Interviewer: The target is a fibronectin type-III domain-containing protein from cartilaginous fish, with this sequence: HCYLTRLLFLHPEPPDTPTNVQLSVTSSTSLTVTFEEPLCVNSAIVTRYKVEWSCHKDFTPLCGVIIMHNLSTLNCPITGLLTGKEYYIRVSAANMKGWGAPQASTPPFAAPSSE

The starting binder is an antibody Fv, its heavy chain (HC) and light chain (LC) each numbered sequentially: VH: QVQLQESGPGLVAPSQSLSITCTVSGFSLTKHTVNWVRQPPGKGLEWLGMIRRSGRAFYNSALKSRLSISKDNSKSQVFLKMNSLHTDDTARYYCARGSGHSLDYWGQGTTVTVSS VL: DIVLTQSPASLSASVGETVTITCRASGNGPSPIAWYQQKQGKSPQLLVYYTNYLGDGVPSRFSGSGSGTQYSLKINSLQPDDFGSYYCQHTFVGYTFGGGTKLEIK

Modelled complex:
């Protein structure tokens, strides 16, 4: 798959979805999403990630968005959340051509809780 | 079967450079990260850096100016270079496969002694 | 940067006891924790990832827990083979290991 994209490397496209997008409960008011790079970056370096969360599985409306510019760890805490409330999370990658499609987390939602 | 094996110089003089090769088998460097970790004699583990499947490398901030990590996917090899060695760099050096944000398979390690 | 403080630094216990090793993060950036076991003269081995999931082949007597800044590794029904050093690892704002805990069997 990425092999065909390399044949077109002079014409970059937005990246594929991030991979291994995992969601953890990390406090009574926070969740953390961890992820890995897309398998195919489509001939341009990934420069940013976007983490979106919502109380609705269709992400309409969003409850929040974080744009990650420091890529040294692919670990994004989402803080200030309501204890017991379920949130859906998805992650997208961007290069110089724009944002690729989002990847939903596994599990698809979680609710912050103590312990 | 996943395996990693480090190969390094053993003894190196201060101010010189260290080069260690990690040869991997049982997985592809295009699908996993490889991390470098060291352990001075009788001490704990210190993360040095990693190379992601894309080829982009990241480093321990305290050592960043002296470290370089690269790889050759076709040879299944990852390379660690450390410049300007001090005796404090004496340690056992490990490479380890990353899966998510944990290190699930480790090499046996290779001991590097920095001594005049 | 995050500093991980493990306690205790060393611990002696009898076979069959339950022991708990703790790992405290200095910062407020919550992140899943990994735990590693290192037997004398051997490479580290993964025990726990994402705070509470067991690595492949790890006995169910091991368990991880925690949230926020406080994390624990619990070993139920301690076996002679469990002695060695244990390290936690945090991956938020850099990759760091705890200072280690040496577990000795009486």
């Amino acid at each position: 798959h990425c092999y065909l994209t390399r044949l077109l490397f002079l014409h970059p496209e937005p990246p594929d979805t991030p991979t291994n997008v995992q969601l953890s409960v990390t406090s009574s008011t926070s969740l953390t999403v961890t992820f890995e790079e897309p398998l195919c970056v489509n001939s341009a370096i990934v420069t940013r990630y976007k983490v979106e969360w919502s109380c609705h599985k269709d992400f309409t409306p969003l409850c929040g968005v974080i744009i990650m510019h420091n890529l040294s760890t692919l670990n994004c805490p989402i803080t200030g959340l309501l204890t017991g409330k379920e949130y859906y999370i998805r992650v997208s990658a961007a290069n110089m051509k724009g944002w690729g499609a989002p990847q939903a987390s596994t599990p698809p939602f979680a609710a912050p809780s103590s312990e | 079967q996943v395996q990693l094996q480090e190969s390094g110089p053993g003894l190196v003089a201060p101010s010189q450079s260290l080069s260690i090769t990690c040869t991997v088998s049982g997985f592809s460097l295009t699908k996993h990260t490889v991390n470098w970790v060291r352990q001075p004699p009788g001490k704990g583990l210190e993360w040095l850096g990693m190379i992601r499947r894309s080829g982009r490398a990241f480093y321990n901030s305290a050592l960043k100016s002296r470290l370089s990590i690269s790889k050759d996917n076709s040879k299944s090899q990852v390379f660690l270079k450390m410049n300007s060695l001090h005796t404090d760099d004496t340690a056992r050096y490990y490479c380890a496969r990353g899966s998510g944000h944990s290190l699930d398979y480790w090499g046996q390690g290779t001991t590097v002694t920095v001594s005049s | 940067d995050i500093v991980l403080t493990q306690s205790p630094a060393s611990l002696s216990a009898s076979v069959g006891e339950t022991v708990t090793i703790t790992c405290r993060a200095s910062g407020n950036g919550p992140s899943p924790i990994a735990w590693y076991q290192q037997k004398q003269g051997k490479s580290p081995q993964l025990l726990v990832y994402y705070t509470n999931y067991l690595g492949d082949g790890v006995p169910s007597r091991f368990s991880g827990s925690g949230s926020g800044t406080q994390y624990s590794l619990k070993i139920n029904s301690l076996q002679p083979d469990d002695f060695g050093s244990y390290y936690c690892q945090h991956t938020f704002v850099g990759y760091t290991f705890g200072g280690g805990t040496k577990l000795e069997i009486k």

What does the site look like?

Designer: The LC lies against target strands carrying Gln22, Thr26, Thr32, Thr34, Asn75 and Pro77. The HC mainly meets target loops, including acidic Glu36 and Glu37 and the stretch from Leu71 to Leu74. Every structure and binding change here comes from computation, not measurement.

Interviewer: Call the best design so far the template. Evaluate LC G29V with LC P30Y: better, worse or equivalent?

Designer: A far worse predicted binder, with no reliable pose. In the template, LC Gly29 grazes target Pro77, while LC Pro30 rests on Thr26 and Pro77 and hydrogen-bonds to Thr32 through its backbone. Both swaps add bulk and alter the loop's flexibility, so either could be responsible.

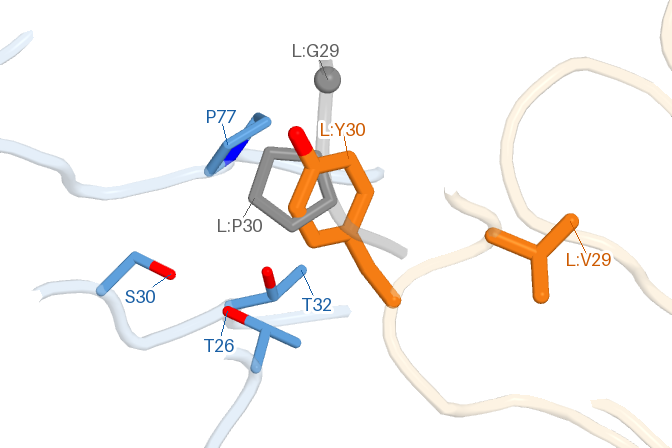
LC P30Y and G29V near target Thr26, Thr32 and Pro77, with old side chains gray, new ones orange and target residues blue. In every panel, a dashed line is a polar contact in that particular model; the text counts only contacts that most of the models share.

Interviewer: Is the mutant with HC F58Y and LC Y50V expected to bind worse?

Designer: Yes, far worse, and its placement is uncertain. HC Phe58 covers target Leu71 and Ser72. LC Tyr50 lies against Gln22 and Thr34, hydrogen-bonding to the latter. Valine has neither that reach nor a hydroxyl, a plausible cost.

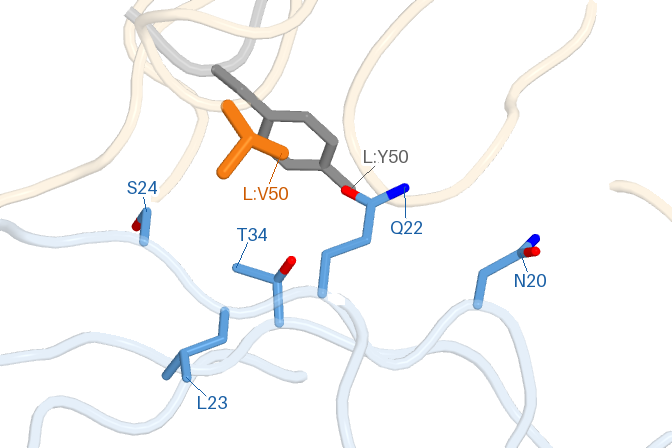
LC Y50V beside target Gln22, Ser24 and Thr34.

Interviewer: If you tried HC R53M, HC G100M and LC F92W, what would you anticipate?

Designer: A steep predicted decline, without a dependable pose. HC Arg53 makes a salt bridge with target Glu36 and hydrogen bonds to Thr19 and the Glu37 backbone, which methionine cannot reproduce. The other swaps enlarge HC Gly100, whose backbone bonds to Glu36, and LC Phe92, which sits on Asn75 and Pro77.

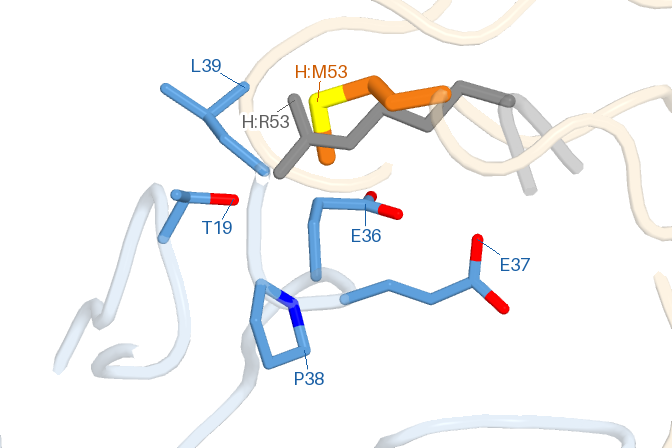
HC R53M among target Thr19, Glu36, Glu37 and Leu39.

Interviewer: True or false: HC G98R, HC G100S and LC P30Y together weaken predicted binding.

Designer: False, it becomes far stronger, and this mutant is the new template. HC position 98, previously without steady contact, now supplies an arginine that pairs with target Glu36, while HC Arg53 gives up that salt bridge. HC Ser100 trades glycine's backbone bond to Glu36 for packing there and a hydrogen bond to Asn20. LC Tyr30 covers Thr26 and Thr32, its backbone bonding to Asn75.

Positive charge suits the acidic loop, and a flat ring suits the threonines, but no swap can take sole credit. P30Y also appeared alongside G29V, so its company evidently matters.

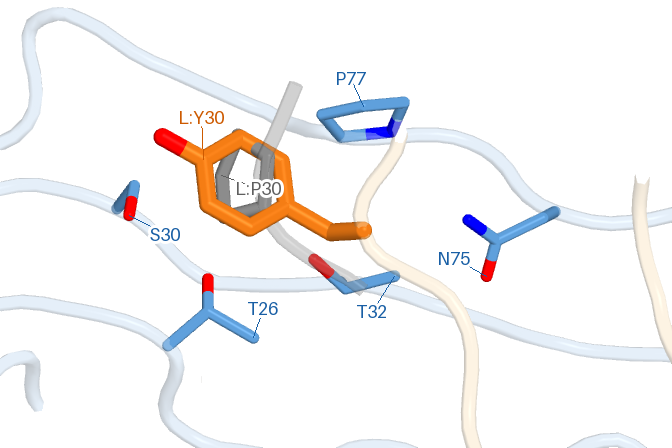
LC P30Y with target Thr26, Thr32, Asn75 and Pro77.

Interviewer: Tell me whether LC Y53R with LC F92Y leaves predicted binding better or worse than the template's.

Designer: Much worse, and no pose is trustworthy. LC Tyr53 has no lasting target contact. LC Phe92 now nestles against target Thr34, Leu74 and Asn75, with a backbone bond to Leu74. An added hydroxyl might fit poorly there, though the new charge could also matter.

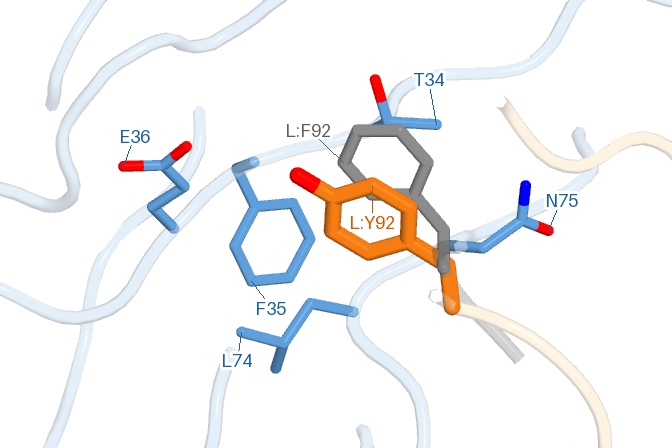
LC F92Y near target Thr34, Leu74 and Asn75.

Interviewer: How do you evaluate LC S31G with LC T91S?

Designer: As a far worse binder in the prediction. LC Ser31 only brushes target Asn75, LC Thr91 has no steady contact, and neither replacement engages the target. Elsewhere, LC Tyr50 loses its packing on Thr34 and HC Ser100 its packing on Asn20. Perhaps trimming these side chains loosens the binder's loops.

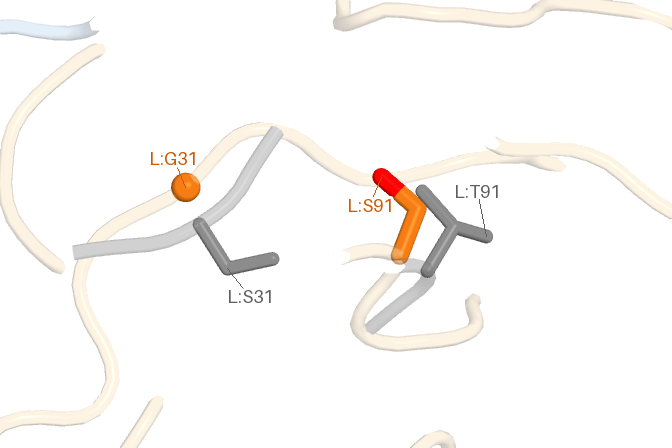
LC S31G and T91S, with the old binder laid onto the new pose and no target residue close enough to draw.

Interviewer: Will HC R56S, HC R98K and LC Y95W make predicted binding worse?

Designer: Yes, by a wide margin, with no credible pose. HC Arg56 bonds to the backbone of target Val46, HC Arg98 pairs with Glu36, and LC Tyr95 bonds to the Ser72 backbone. Serine is much shorter, lysine keeps the charge but changes its geometry, and tryptophan lacks the hydroxyl. Any of these could matter.

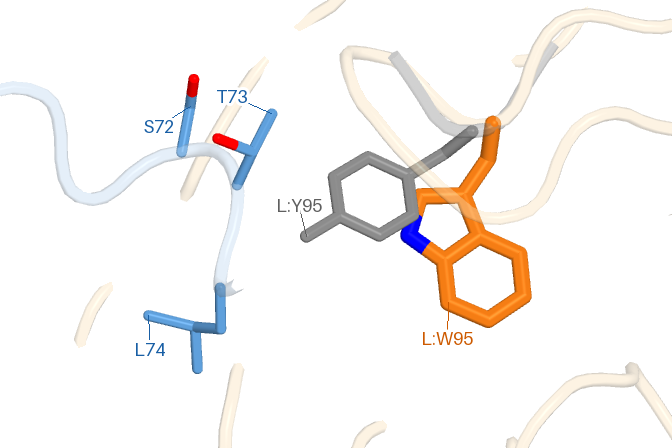
LC Y95W beside target Ser72, Thr73 and Leu74.

Interviewer: What would you anticipate from LC S31G, P32I and F92Y?

Designer: A large decline in modelled binding, and an unresolved pose. LC Pro32 and Phe92 both lean on target Thr34, with LC Ser31 just reaching Asn75. Introducing glycine and removing proline could slacken the first LC loop while the neighbouring ring changes too.

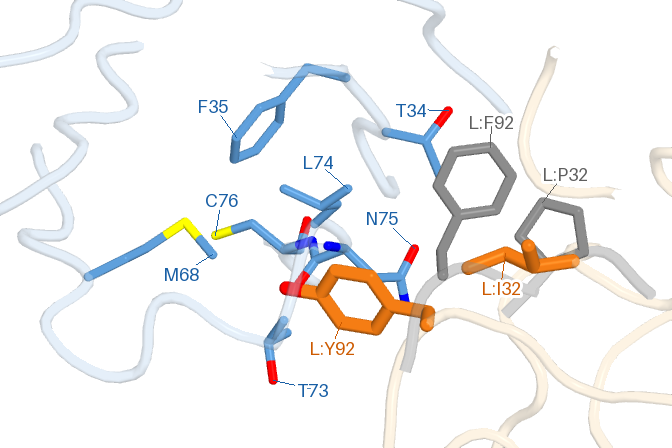
LC F92Y and P32I, laid onto the earlier design's pose, near target Thr34, Leu74 and Asn75.

Interviewer: True or false: HC F58Y with HC R98P gives a weaker predicted binder.

Designer: True, far weaker, with no convincing placement. Proline cannot replace HC Arg98's salt bridge to target Glu36, and it restricts the backbone. F58Y adds a hydroxyl to the ring covering Leu71 and Ser72. Both mutants carrying it fare badly, but each has another plausible culprit.

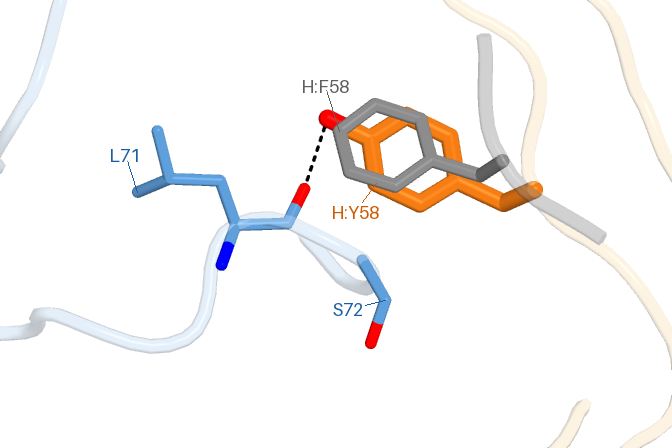
HC F58Y next to target Leu71 and Ser72.

Interviewer: Do HC R52K, LC Y30F and LC F92M leave it better or worse?

Designer: Far worse, by prediction, and the pose is unreliable. HC Arg52 spans target Glu37, Ser72 and Leu74 and bonds to the Leu71 and Ser72 backbones, a network lysine may struggle to match. LC position 30 loses its hydroxyl near Thr26 and Thr32, and LC position 92 its ring against Thr34 and Leu74.

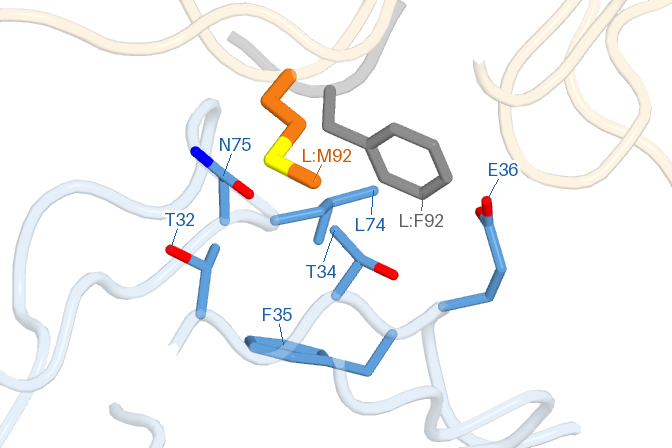
LC F92M, laid onto the earlier design's pose, near target Thr34, Leu74 and Asn75.

Interviewer: Evaluate HC K31T with LC P32L.

Designer: A much worse computed binder, lacking a settled pose. HC Lys31 makes no steady contact, whereas LC Pro32 rests on target Thr34. As with isoleucine, a larger residue may lose proline's compact fit and rigidity, though neither replacement comes alone.

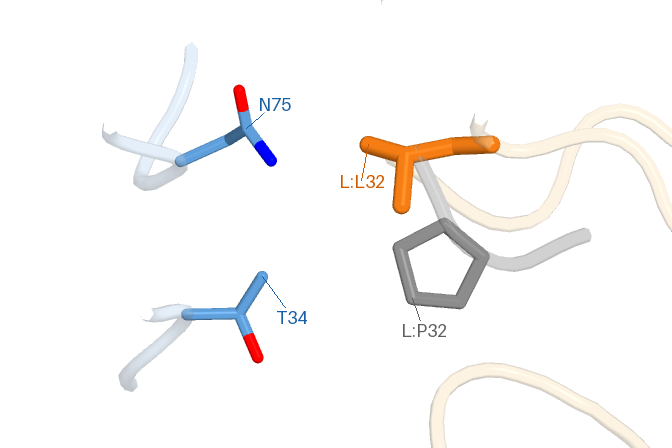
LC P32L by target Thr34 and Asn75.

Interviewer: Is a mutant with HC R52N, R56V and S100R expected to bind worse?

Designer: Yes, worse. HC Asn52 hydrogen-bonds to target Glu37 but no longer reaches Leu71, Ser72 or Leu74. HC Val56 exchanges the bond to the Val46 backbone for packing on Ile45. HC Arg100 finds no steady partner, where serine touched Asn20 and Glu36. HC His101 picks up those residues, apparently without making up the loss.

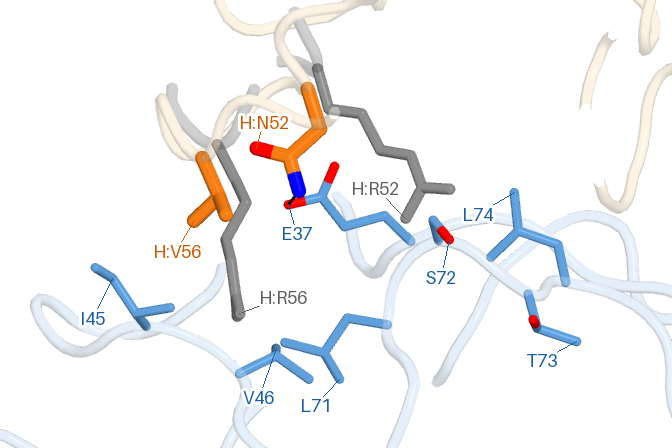
HC R52N and R56V with target Glu37, Ile45, Val46 and Leu71 to Leu74.

Interviewer: If you tried HC R52F, LC F92Y and LC V93S, what would you expect?

Designer: Essentially no predicted change, so the template stays. HC Phe52 keeps arginine's packing on target Glu37, Ser72 and Leu74, without its hydrogen bonds. LC Tyr92 shifts from Thr34 and Leu74 toward Asn75 and Pro77, and LC Ser93 hardly reaches Thr73, where valine packed. HC His101 gains contact with Thr34 and the Phe35 backbone, which may compensate.

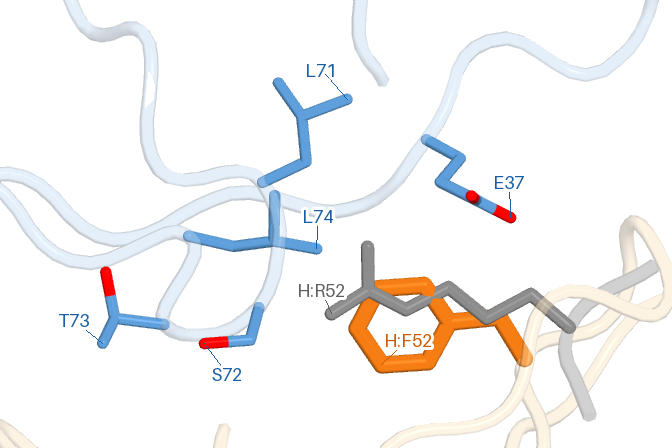
HC R52F against target Glu37, Ser72 and Leu74.

Interviewer: True or false: LC S31A with LC N52K weakens it.

Designer: False, predicted binding is stronger, and both swaps enter the template. The contacts don't explain why. LC Ala31 skims target Asn75 as serine did, LC position 52 has no steady contact before or after, and HC Arg53 even loses a bond to the Pro38 backbone. Alanine might steady the loop better than glycine, but the lysine could equally be responsible.

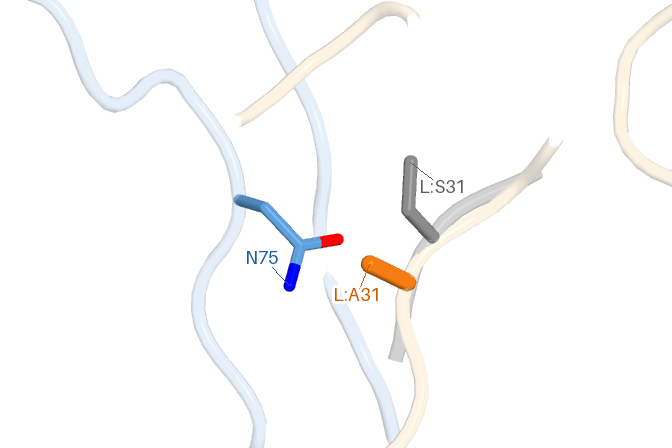
LC S31A near target Asn75.

Interviewer: Tell me whether HC R52F, LC F92Y and LC V93Y come out better or worse.

Designer: Far worse in the prediction, with no dependable pose. HC position 52 gives up its hydrogen-bonding side chain, and LC position 92 gains a hydroxyl. LC Val93 fits against target Thr73 and Asn75, so adjacent tyrosines may crowd that stretch.

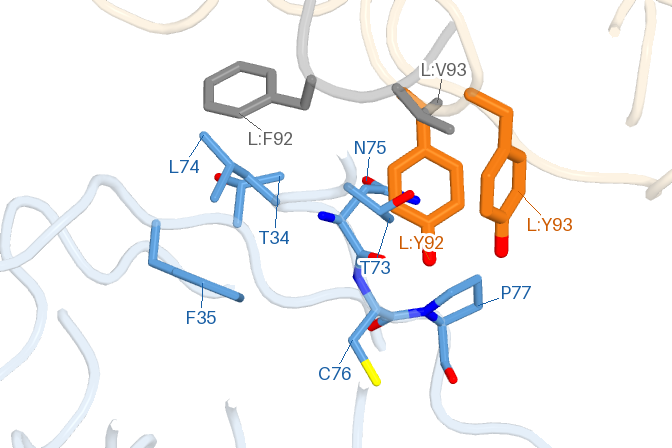
LC F92Y and V93Y, laid onto the earlier design's pose, near target Thr73, Leu74 and Asn75.

Interviewer: How would you evaluate HC R52F with LC Y53R?

Designer: A far worse predicted binder. HC Phe52 still touches target Glu37 and Leu74 but loses Ser72 and the backbone bonds. LC Arg53 gains a hydrogen bond to Gln22, and HC His101 gains contacts too, yet LC Tyr30 comes away from Thr26, Thr32 and Asn75. The new contacts apparently don't repay those losses.

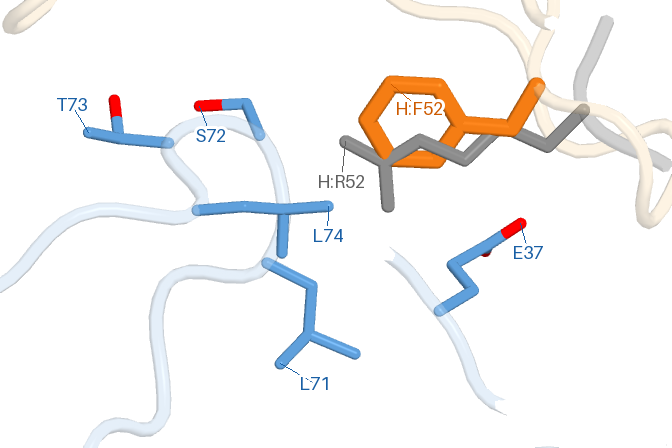
HC R52F with target Glu37 and Leu71 to Leu74.

Interviewer: Are HC A57T and HC S99R predicted to make it bind worse?

Designer: Yes, far worse, and the contacts offer little explanation. Neither position holds the target steadily, before or after. HC Arg56 gains packing on target Leu71, while LC Val93 loses Asn75. Another arginine near Glu36 does not automatically make a salt bridge.

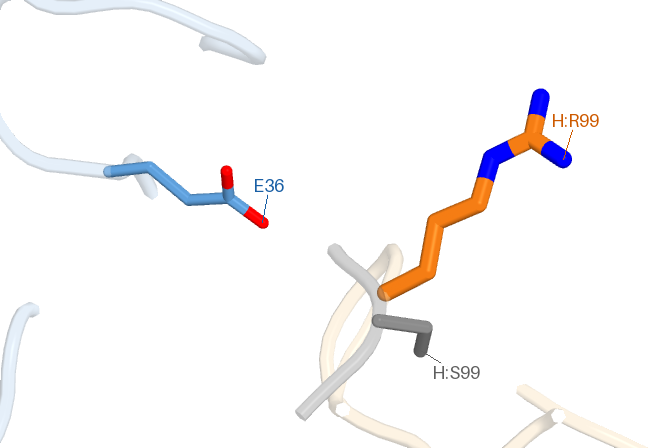
HC S99R and target Glu36.

Interviewer: What would you anticipate from HC R52F with LC F92Y?

Designer: A sharp predicted decline, with no reliable pose. The pair alters HC Arg52, which bonds to the target's Leu71 and Ser72 backbones, and LC Phe92, which sits on Thr34 and Leu74. It held level with LC V93S on the previous template, so tolerance seems to depend on that serine or on the background.

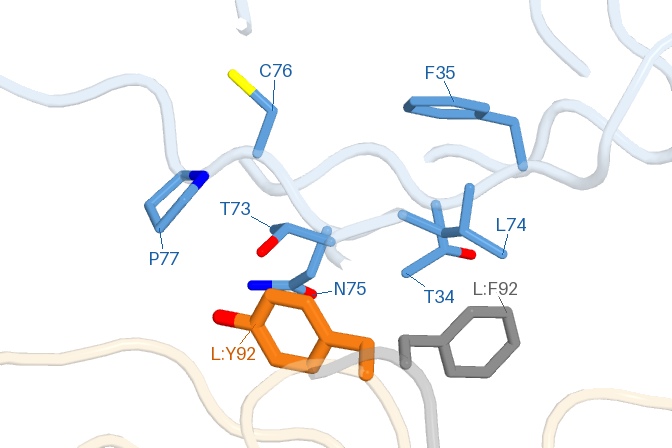
LC F92Y, laid onto the earlier design's pose, near target Thr34, Leu74 and Asn75.

Interviewer: Which design comes out best overall?

Designer: The one carrying HC G98R and G100S with LC P30Y, S31A and N52K, confidently modelled and predicted to bind far better than the start: VH: QVQLQESGPGLVAPSQSLSITCTVSGFSLTKHTVNWVRQPPGKGLEWLGMIRRSGRAFYNSALKSRLSISKDNSKSQVFLKMNSLHTDDTARYYCARRSSHSLDYWGQGTTVTVSS VL: DIVLTQSPASLSASVGETVTITCRASGNGYAPIAWYQQKQGKSPQLLVYYTKYLGDGVPSRFSGSGSGTQYSLKINSLQPDDFGSYYCQHTFVGYTFGGGTKLEIK

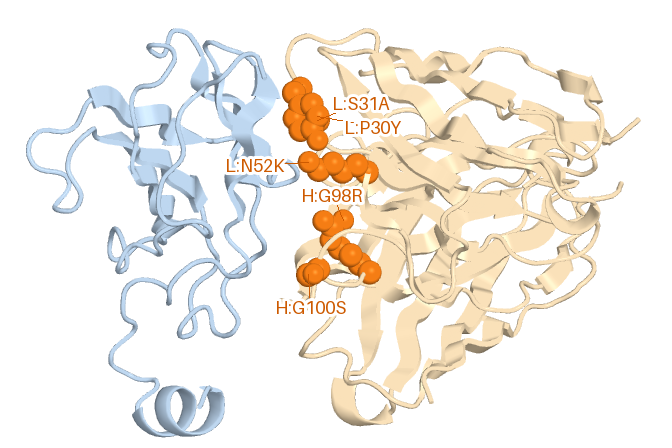
The final complex, target pale blue and binder pale orange, with side chains that differ from the start as orange spheres.

Interviewer: What does this target want from a binder?

Designer: At its acidic loop, the predictions favor well-placed charge and hydrogen-bond donors: HC Arg98 for target Glu36, HC Arg53 and Ser54 for Glu37, and a small HC Ser100 beside Asn20. Along target Leu71 to Leu74, they favor HC Arg52 and LC Tyr95 bonding to the backbone, with HC Phe58 and LC Val93 providing nonpolar cover. On the threonine-rich strands, they favor rings: LC Tyr30 over Thr26 and Thr32, and LC Tyr50, Pro32 and Phe92 around Thr34.

They generally disfavor replacing those arginines, adding others at HC 99 or 100, putting glycine at LC 31, and enlarging LC 32 or 92. Since the swaps all come in groups, these are preferences inferred from combinations.